# Editing a nanobody against Planococcus YckC

The target is YckC, a putative RDD family membrane protein from Planococcus, or possibly one domain of it: MNELTKKRLKAMLIDMAVSSAVSAALEPLVKKKVKTGFVPNVIMPSVVLWGLEAAEIGLAGQTLGQKAMGIKIVTADGGKPTTAQLLKRAMHRDSLSSMSYLKDRKSFEGNGGAVFPHDRYAGTLVKKL

The starting binder is this nanobody: QVQLQESGGGLVQPGGSLRLSCAASGDTSRILSVGWYRQAPGHQRELVAVKLGNVDTDYTESVKGRFTISRDNARKMVYLQMNSLKPEDTAVYYCNAIAPGRPSPDPSAYDYWGQGTQVTVSS

Folding the sequences together gives this model.
Amino acid sequence: MNELTKKRLKAMLIDMAVSSAVSAALEPLVKKKVKTGFVPNVIMPSVVLWGLEAAEIGLAGQTLGQKAMGIKIVTADGGKPTTAQLLKRAMHRDSLSSMSYLKDRKSFEGNGGAVFPHDRYAGTLVKKL
Amino acid sequence: QVQLQESGGGLVQPGGSLRLSCAASGDTSRILSVGWYRQAPGHQRELVAVKLGNVDTDYTESVKGRFTISRDNARKMVYLQMNSLKPEDTAVYYCNAIAPGRPSPDPSAYDYWGQGTQVTVSS
């Protein structure tokens, strides 16, 4: 596993930990309004994860995990990704990229780990700072 | 959607230089990343150099300071300038491009490859 892939994994773990803490804090409120377990246990954590990612990148340019690991998601021209790009990226990451890694790890980490399949779909890349 | 053709390979003495070219055709405006890989006999294909959009380049350790990747978007060309060549650089060199497409669980669905060009550095 190359160095950039290690940084990306560590950043994701940090961001998942932050997202989980936020979801846990919100869970009692959501369960008061929605009694089925599917919404507070599946939908709400996903909305929290994607919402935090979009807000952190939109406002600060990096998630907390990305800042800690010295990486940044940018467009090919070095600019800030649009909300649509971030949504496309998150949807692929959380649905298809797990299978992509199992299918072909070498291709998944292609071009130095800067463009995972979800980056390729969204038209984004990850640079070291 | 993207087709790649390498050229510029050949035989060169140690310490010499070559410039590999990669002509891109098709939907080249959406190319996100370009790279050069090489495969020596008995070895797996390895990354040599990558250019990430207009924001970064990177190289495998054994070629740093000797090889330079560049891209000319107007001419739809990708180059690899190889200086101070060593016999260990002998391989088939492949041009690679990564471009967005339809969502797919197969990471290679976004990859495009040339046919390769032979570089031989004889002692």
């Amino acid at each position: 596993m190359n160095e950039l892939t290690k940084k990306r994994l560590k950043a994701m773990l940090i961001d998942m930990a932050v997202s989980s803490a936020v979801s846990a804090a919100l869970e009692p409120l959501v369960k008061k309004k929605v009694k089925t377990g599917f919404v507070p246990n599946v939908i709400m954590p996903s909305v929290v994860l994607w919402g935090l990612e979009a807000a952190e990148i939109g406002l600060a340019g990096q998630t907390l995990g990305q800042k800690a690991m010295g990486i940044k998601i940018v467009t090919a021209d070095g600019g800030k990704p649009t909300t649509a790009q971030l949504l496309k990226r998150a949807m692929h990451r959380d649905s298809l990229s797990s299978m992509s890694y199992l299918k072909d790890r070498k291709s998944f980490e292609g071009n130095g780990g800067a463009v995972f399949p979800h980056d390729r779909y969204a038209g984004t890349l990850v640079k070291k700072l | 959607q993207v087709q790649l053709q390498e050229s510029g390979g050949g035989l060169v003495q140690p310490g010499g230089s070559l410039r590999l070219s990669c002509a891109a055709s098709g939907d080249t405006s959406r190319i996100l990343s370009v790279g050069w890989y090489r495969q020596a006999p008995g070895h797996q294909r390895e990354l040599v150099a990558v250019k990430l959009g207009n924001v970064d380049t990177d190289y495998t350790e054994s070629v740093k300071g000797r090889f330079t990747i560049s891209r000319d978007n107007a001419r739809k060309m990708v180059y690899l300038q190889m200086n101070s060549l060593k016999p260990e650089d002998t391989a088939v060199y492949y041009c690679n491009a990564i471009a967005p497409g339809r969502p797919s669980p197969d990471p290679s669905a976004y990859d495009y490859w040339g046919q390769g060009t032979q570089v031989t550095v004889s002692s």

The site spans a helical stretch of the target from H92 to F108, the loop around N111, a short helix carrying R120 and Y121, and a loop-and-strand patch around A76, D77 and L125. The binder's CDR3 lies against the helices, CDR2 reaches the patch, and CDR1 and the framework help surround target N111. Numbering runs sequentially along each chain, not by an antibody scheme.

All structures and outcomes here are computed predictions, with no experimental check.

## 1. P103→I and P107→H

With P103→I and P107→H in place, the binder is predicted to fall far short of the incumbent, here the starting design. Originally, binder P103 rests on target Y121, while binder P107 nestles among target S100, D104, S107 and F108 and hydrogen-bonds through its backbone to R120. The mutant cannot be placed reliably, so its contacts are unknown. Losing these CDR3 prolines may cost both fit and stiffness, but their effects can't be separated.

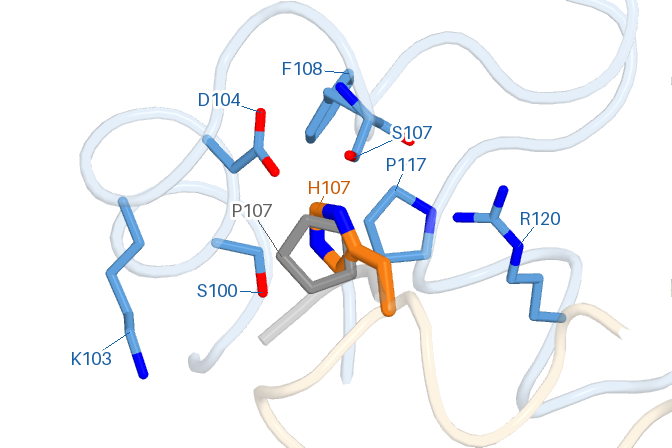
Binder P107→H beside target S100, D104, S107 and F108, with the old side chain gray, the new one orange and target residues blue. These views use one predicted model apiece and draw its polar contacts as dashes; only those that persist from model to model count as bonds in the text.

## 2. G53→Y and Y110→W

Set against the incumbent, the G53→Y, Y110→W mutant has inferior predicted binding. In CDR2, the new tyrosine leans on target A76, which glycine only grazes. In CDR3, tryptophan keeps Y110's contact with target R120 but gives up target Y121 and the hydrogen bond to H92. Binder S108 also loses its backbone bond to target S107. The CDR3 losses may outweigh the added packing, though either edit could be responsible.

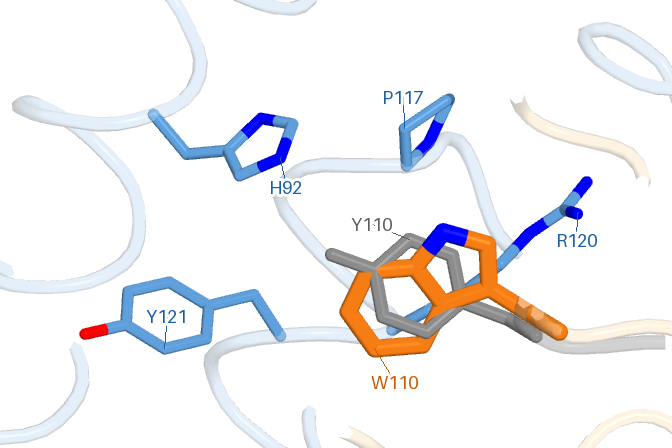
Binder Y110→W with target H92, P117, R120 and Y121.

## 3. S33→A and P100→Q

Between the incumbent and the S33→A, P100→Q mutant, the better predicted binder is the mutant. In CDR1, alanine replaces serine's hydrogen bond to target N111 with simple packing. In CDR3, proline hardly reaches the target, whereas glutamine hydrogen-bonds to the backbone of target Y121 and lies against G123. Next door, binder G101 gains a backbone-to-backbone bond with target R120, although binder L47 and N96 lose contacts with target N111.

Glutamine plausibly supplies reach and lets the loop settle, but neither edit is tested alone. Both carry forward.

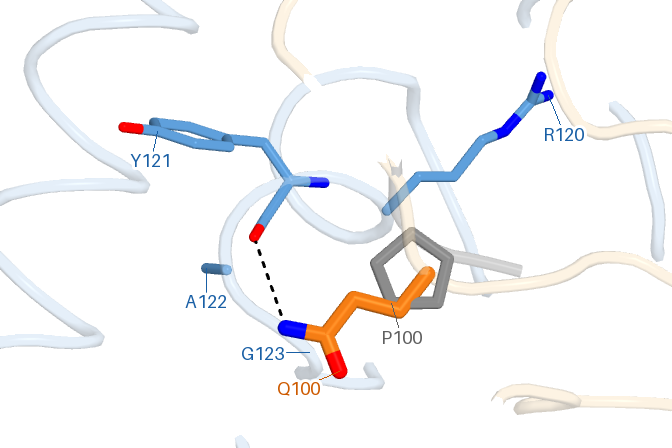
Binder P100→Q with target R120, Y121, A122 and G123.

## 4. P105→D

With P105→D, the binder roughly matches the new incumbent in predicted binding. This CDR3 position keeps its backbone hydrogen bond to target S100, and aspartate adds contact with target L96 and a salt bridge to K103. The cost of stripping water from the charges may cancel the gain. Proline stays.

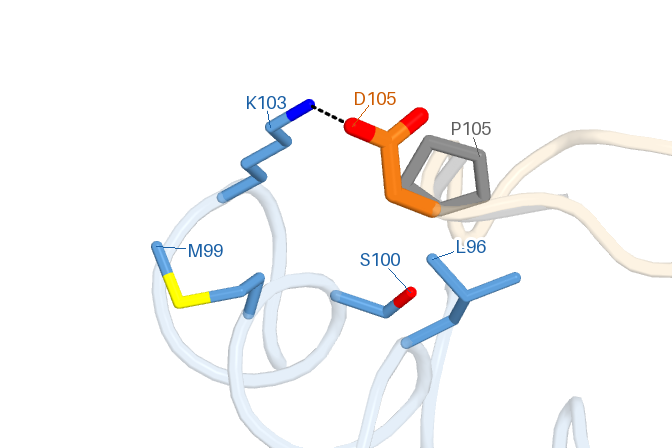
Binder P105→D with target L96, M99, S100 and K103.

## 5. G53→K and A109→M

Compared with the incumbent, the G53→K, A109→M mutant is modelled as the weaker binder. Lysine turns glycine's glancing contact with target A76 into packing and forms a salt bridge to D77, but binder V55 shifts from target D77 and G78 toward K127. In CDR3, methionine simply retains alanine's backbone bond to target R120. CDR2 may need glycine's flexibility, although both substitutions at 53 come with a second edit.

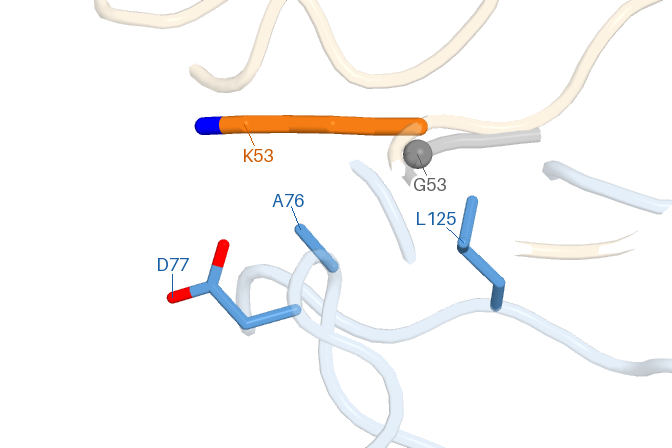
Binder G53→K with target A76, D77 and L125.

## 6. P103→S

Of the incumbent and the P103→S mutant, the incumbent is predicted to bind far better. Proline sits against target Y121, while serine finds no lasting partner. Further along CDR3, binder S104 loses its bond to target H92, and binder P105 and P107 lose contacts with target S100. Proline rings stack well on aromatic rings, and this one probably also holds its neighbors in position.

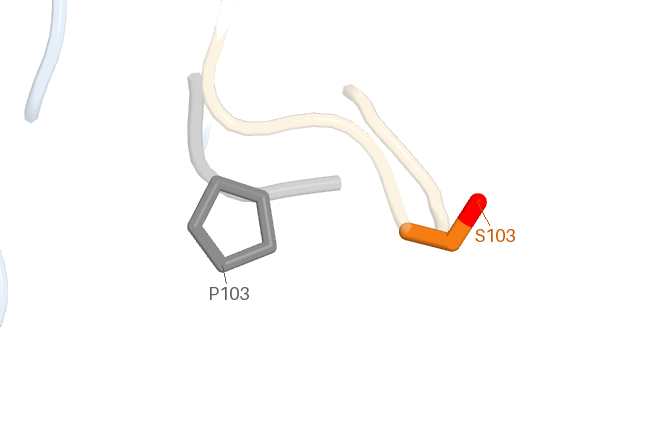
Binder P103→S, with the old binder laid onto the new pose.

## 7. G101→F

Carrying G101→F, the binder is expected to underperform the incumbent by a wide margin. Phenylalanine preserves glycine's backbone bond to target R120 and adds packing against P117, R120 and Y121, and other binder residues gain R120 contacts too. However, binder Q100 and P103 lose their contacts with target Y121, and framework Q44 loses its bond to target K106. The ring seems to displace interactions worth more than those it makes.

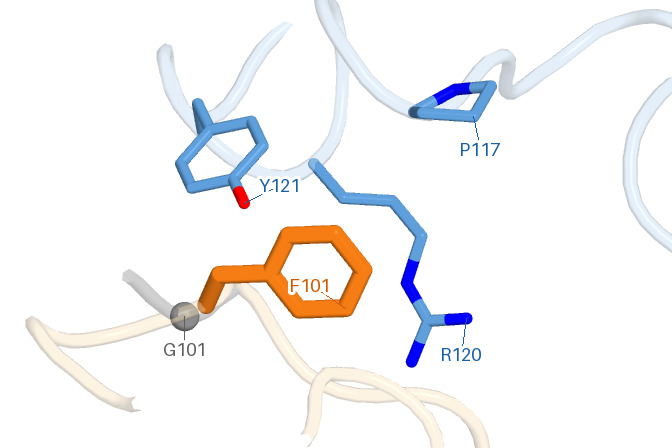
Binder G101→F with target P117, R120 and Y121.

## 8. N54→V and P107→Q

Against the incumbent, the N54→V, P107→Q mutant shows far inferior computed binding. Binder N54 in CDR2 normally pairs backbones with target A76 and hydrogen-bonds to D77, while binder P107 fits against the target's helical stretch. No trustworthy pose emerges for the mutant. Valine has no polar side chain to offer D77, and disturbing both loops together may be too much.

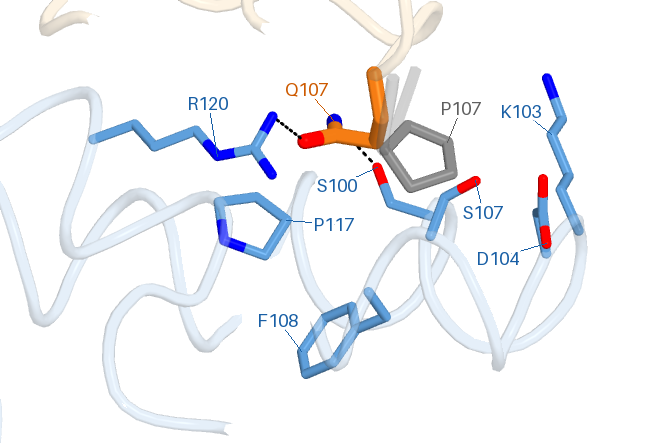
Binder P107→Q with target S100, K103, D104, S107 and F108.

## 9. S104→T

Between the incumbent and the S104→T mutant, the prediction favors neither. Both residues hydrogen-bond to target H92 through the CDR3 backbone, which likely explains why an extra methyl group makes little difference. Serine stays.

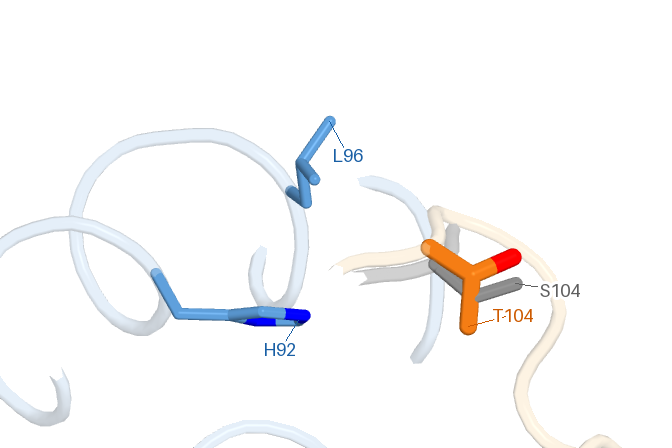
Binder S104→T with target H92 and L96.

## 10. L32→Y and A33→S

With L32→Y and A33→S in CDR1, the binder is predicted to trail the incumbent. Leucine touches target G123; tyrosine instead spreads over target A76, V115, R120 and L125 and hydrogen-bonds to the backbones of D119, R120 and T124. The restored serine regains its bond to target N111. These richer contacts don't explain the result, though burying polar groups may cost more than the bonds repay.

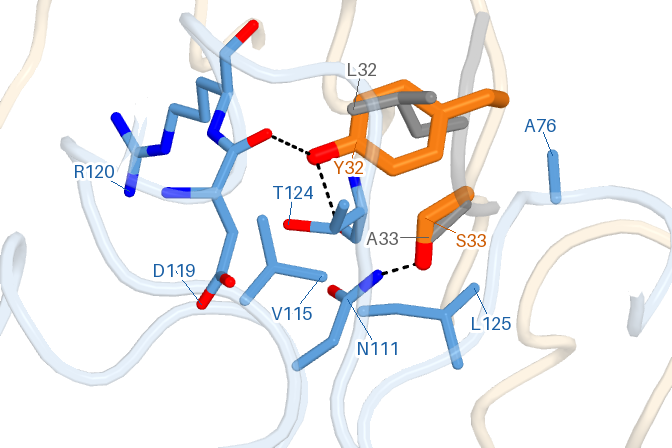
Binder L32→Y and A33→S with target A76, N111, V115, D119, R120, T124 and L125.

## 11. P105→L

Set beside the incumbent, the P105→L mutant is essentially indistinguishable in modelled binding. Leucine adds hydrophobic contact with target L96 and M99 and keeps the backbone bond to S100. Proline, aspartate and leucine all make that bond and fare alike, suggesting that the backbone matters more here than the side chain. The edit is not kept.

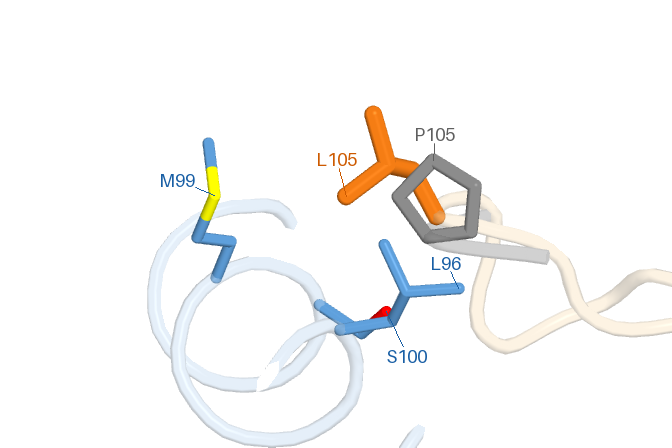
Binder P105→L with target L96, M99 and S100.

## 12. L32→I

Of the incumbent and the L32→I mutant, the stronger predicted binder is the incumbent. Isoleucine gives up leucine's packing on target G123 and only brushes the surrounding residues, although binder L52 gains contact with target L125. Since the two side chains are isomers, shape is the likely cause: branching next to the backbone seems to fit less well.

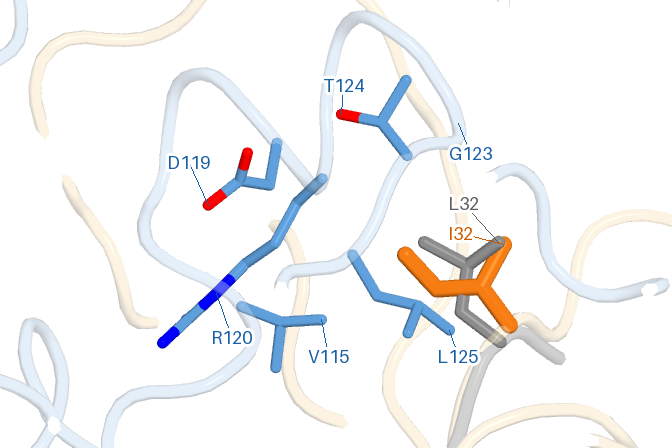
Binder L32→I with target V115, R120, G123 and L125.

## 13. L32→I and S104→Y

With L32→I and S104→Y together, predicted binding drops far below the incumbent's. The model finds no dependable arrangement, so we can't follow binder L32's contact with target G123 or binder S104's bond to target H92. The drop exceeds that for L32→I alone, which suggests that tyrosine is too bulky at 104, at least in this combination.

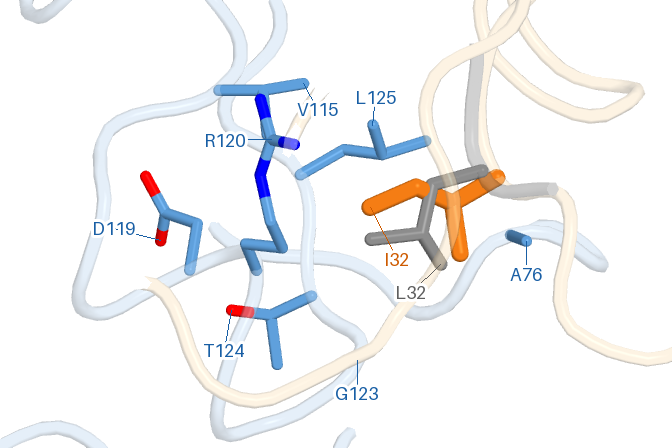
Binder L32→I with target A76, V115, R120, G123 and L125.

## 14. D56→Q and P107→Q

When the D56→Q, P107→Q mutant is compared with the incumbent, its computed binding is inferior. In CDR2, aspartate skims target K127, whereas glutamine packs there and bonds to the backbone of K128. Binder Q107 hydrogen-bonds to the backbones of target D104 and F108 and reaches P117, but lacks proline's packing on K103 and D104. Binder A109 also loses its backbone bond to target R120, and binder V55 leaves target D77. The new bonds may not make up for proline's rigidity, though that edit isn't isolated.

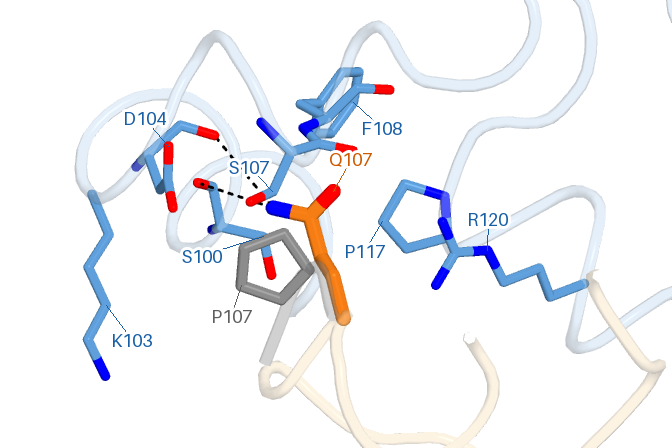
Binder P107→Q with target K103, D104, F108, P117 and R120.

## 15. L52→P

Between the incumbent and the L52→P mutant, the mutant is predicted to bind better. Leucine contacts target A114, while proline sits against both A114 and L125. Binder Y37 loses its bond to the backbone of target N111, and binder V55 leaves target G78. Some weaker mutants also reach L125 from position 52, so proline may help by stiffening CDR2 as well as by covering this nonpolar patch. The edit is kept.

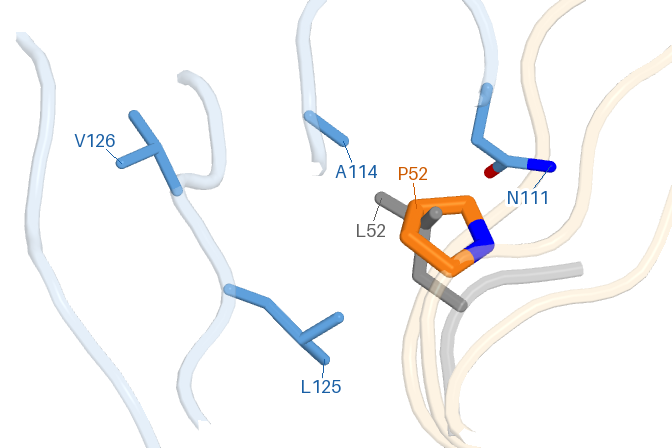
Binder L52→P with target N111, A114, L125 and V126.

## What this target wants from a binder

The best design overall carries S33→A, L52→P and P100→Q: QVQLQESGGGLVQPGGSLRLSCAASGDTSRILAVGWYRQAPGHQRELVAVKPGNVDTDYTESVKGRFTISRDNARKMVYLQMNSLKPEDTAVYYCNAIAQGRPSPDPSAYDYWGQGTQVTVSS

It is predicted to bind far better than the start, with moderate confidence in the modelled interface.

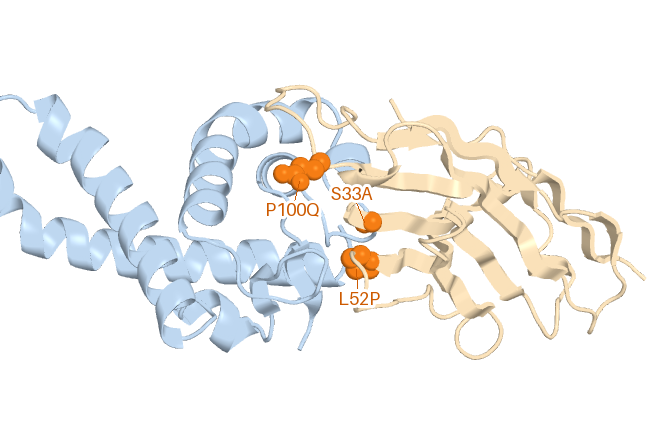
The final complex, with the target pale blue, the binder pale orange and side chains that differ from the start as orange spheres.

The predictions favor a CDR3 that keeps its shape against the target's helices. Around target R120 and Y121, that means a hydrogen-bonding glutamine at binder 100, glycine at 101 and proline at 103. Proline also looks preferable at binder 107, though it is only replaced in paired edits. Binder 104 and 105 bond through their backbones to target H92 and S100: small serine or threonine suits 104, while 105 accepts both aspartate and leucine.

Elsewhere, they favor leucine at binder 32 against target G123 and proline at binder 52 against target A114 and L125. Paired edits give weaker support to a small alanine at binder 33, glycine at 53 and a polar asparagine at 54.

They argue against bulky rings at binder 101 and probably 104, isoleucine at 32, and replacing the prolines at 103 and 107. Extra contacts alone are a poor guide, since several mutants add salt bridges or hydrogen bonds with no predicted gain.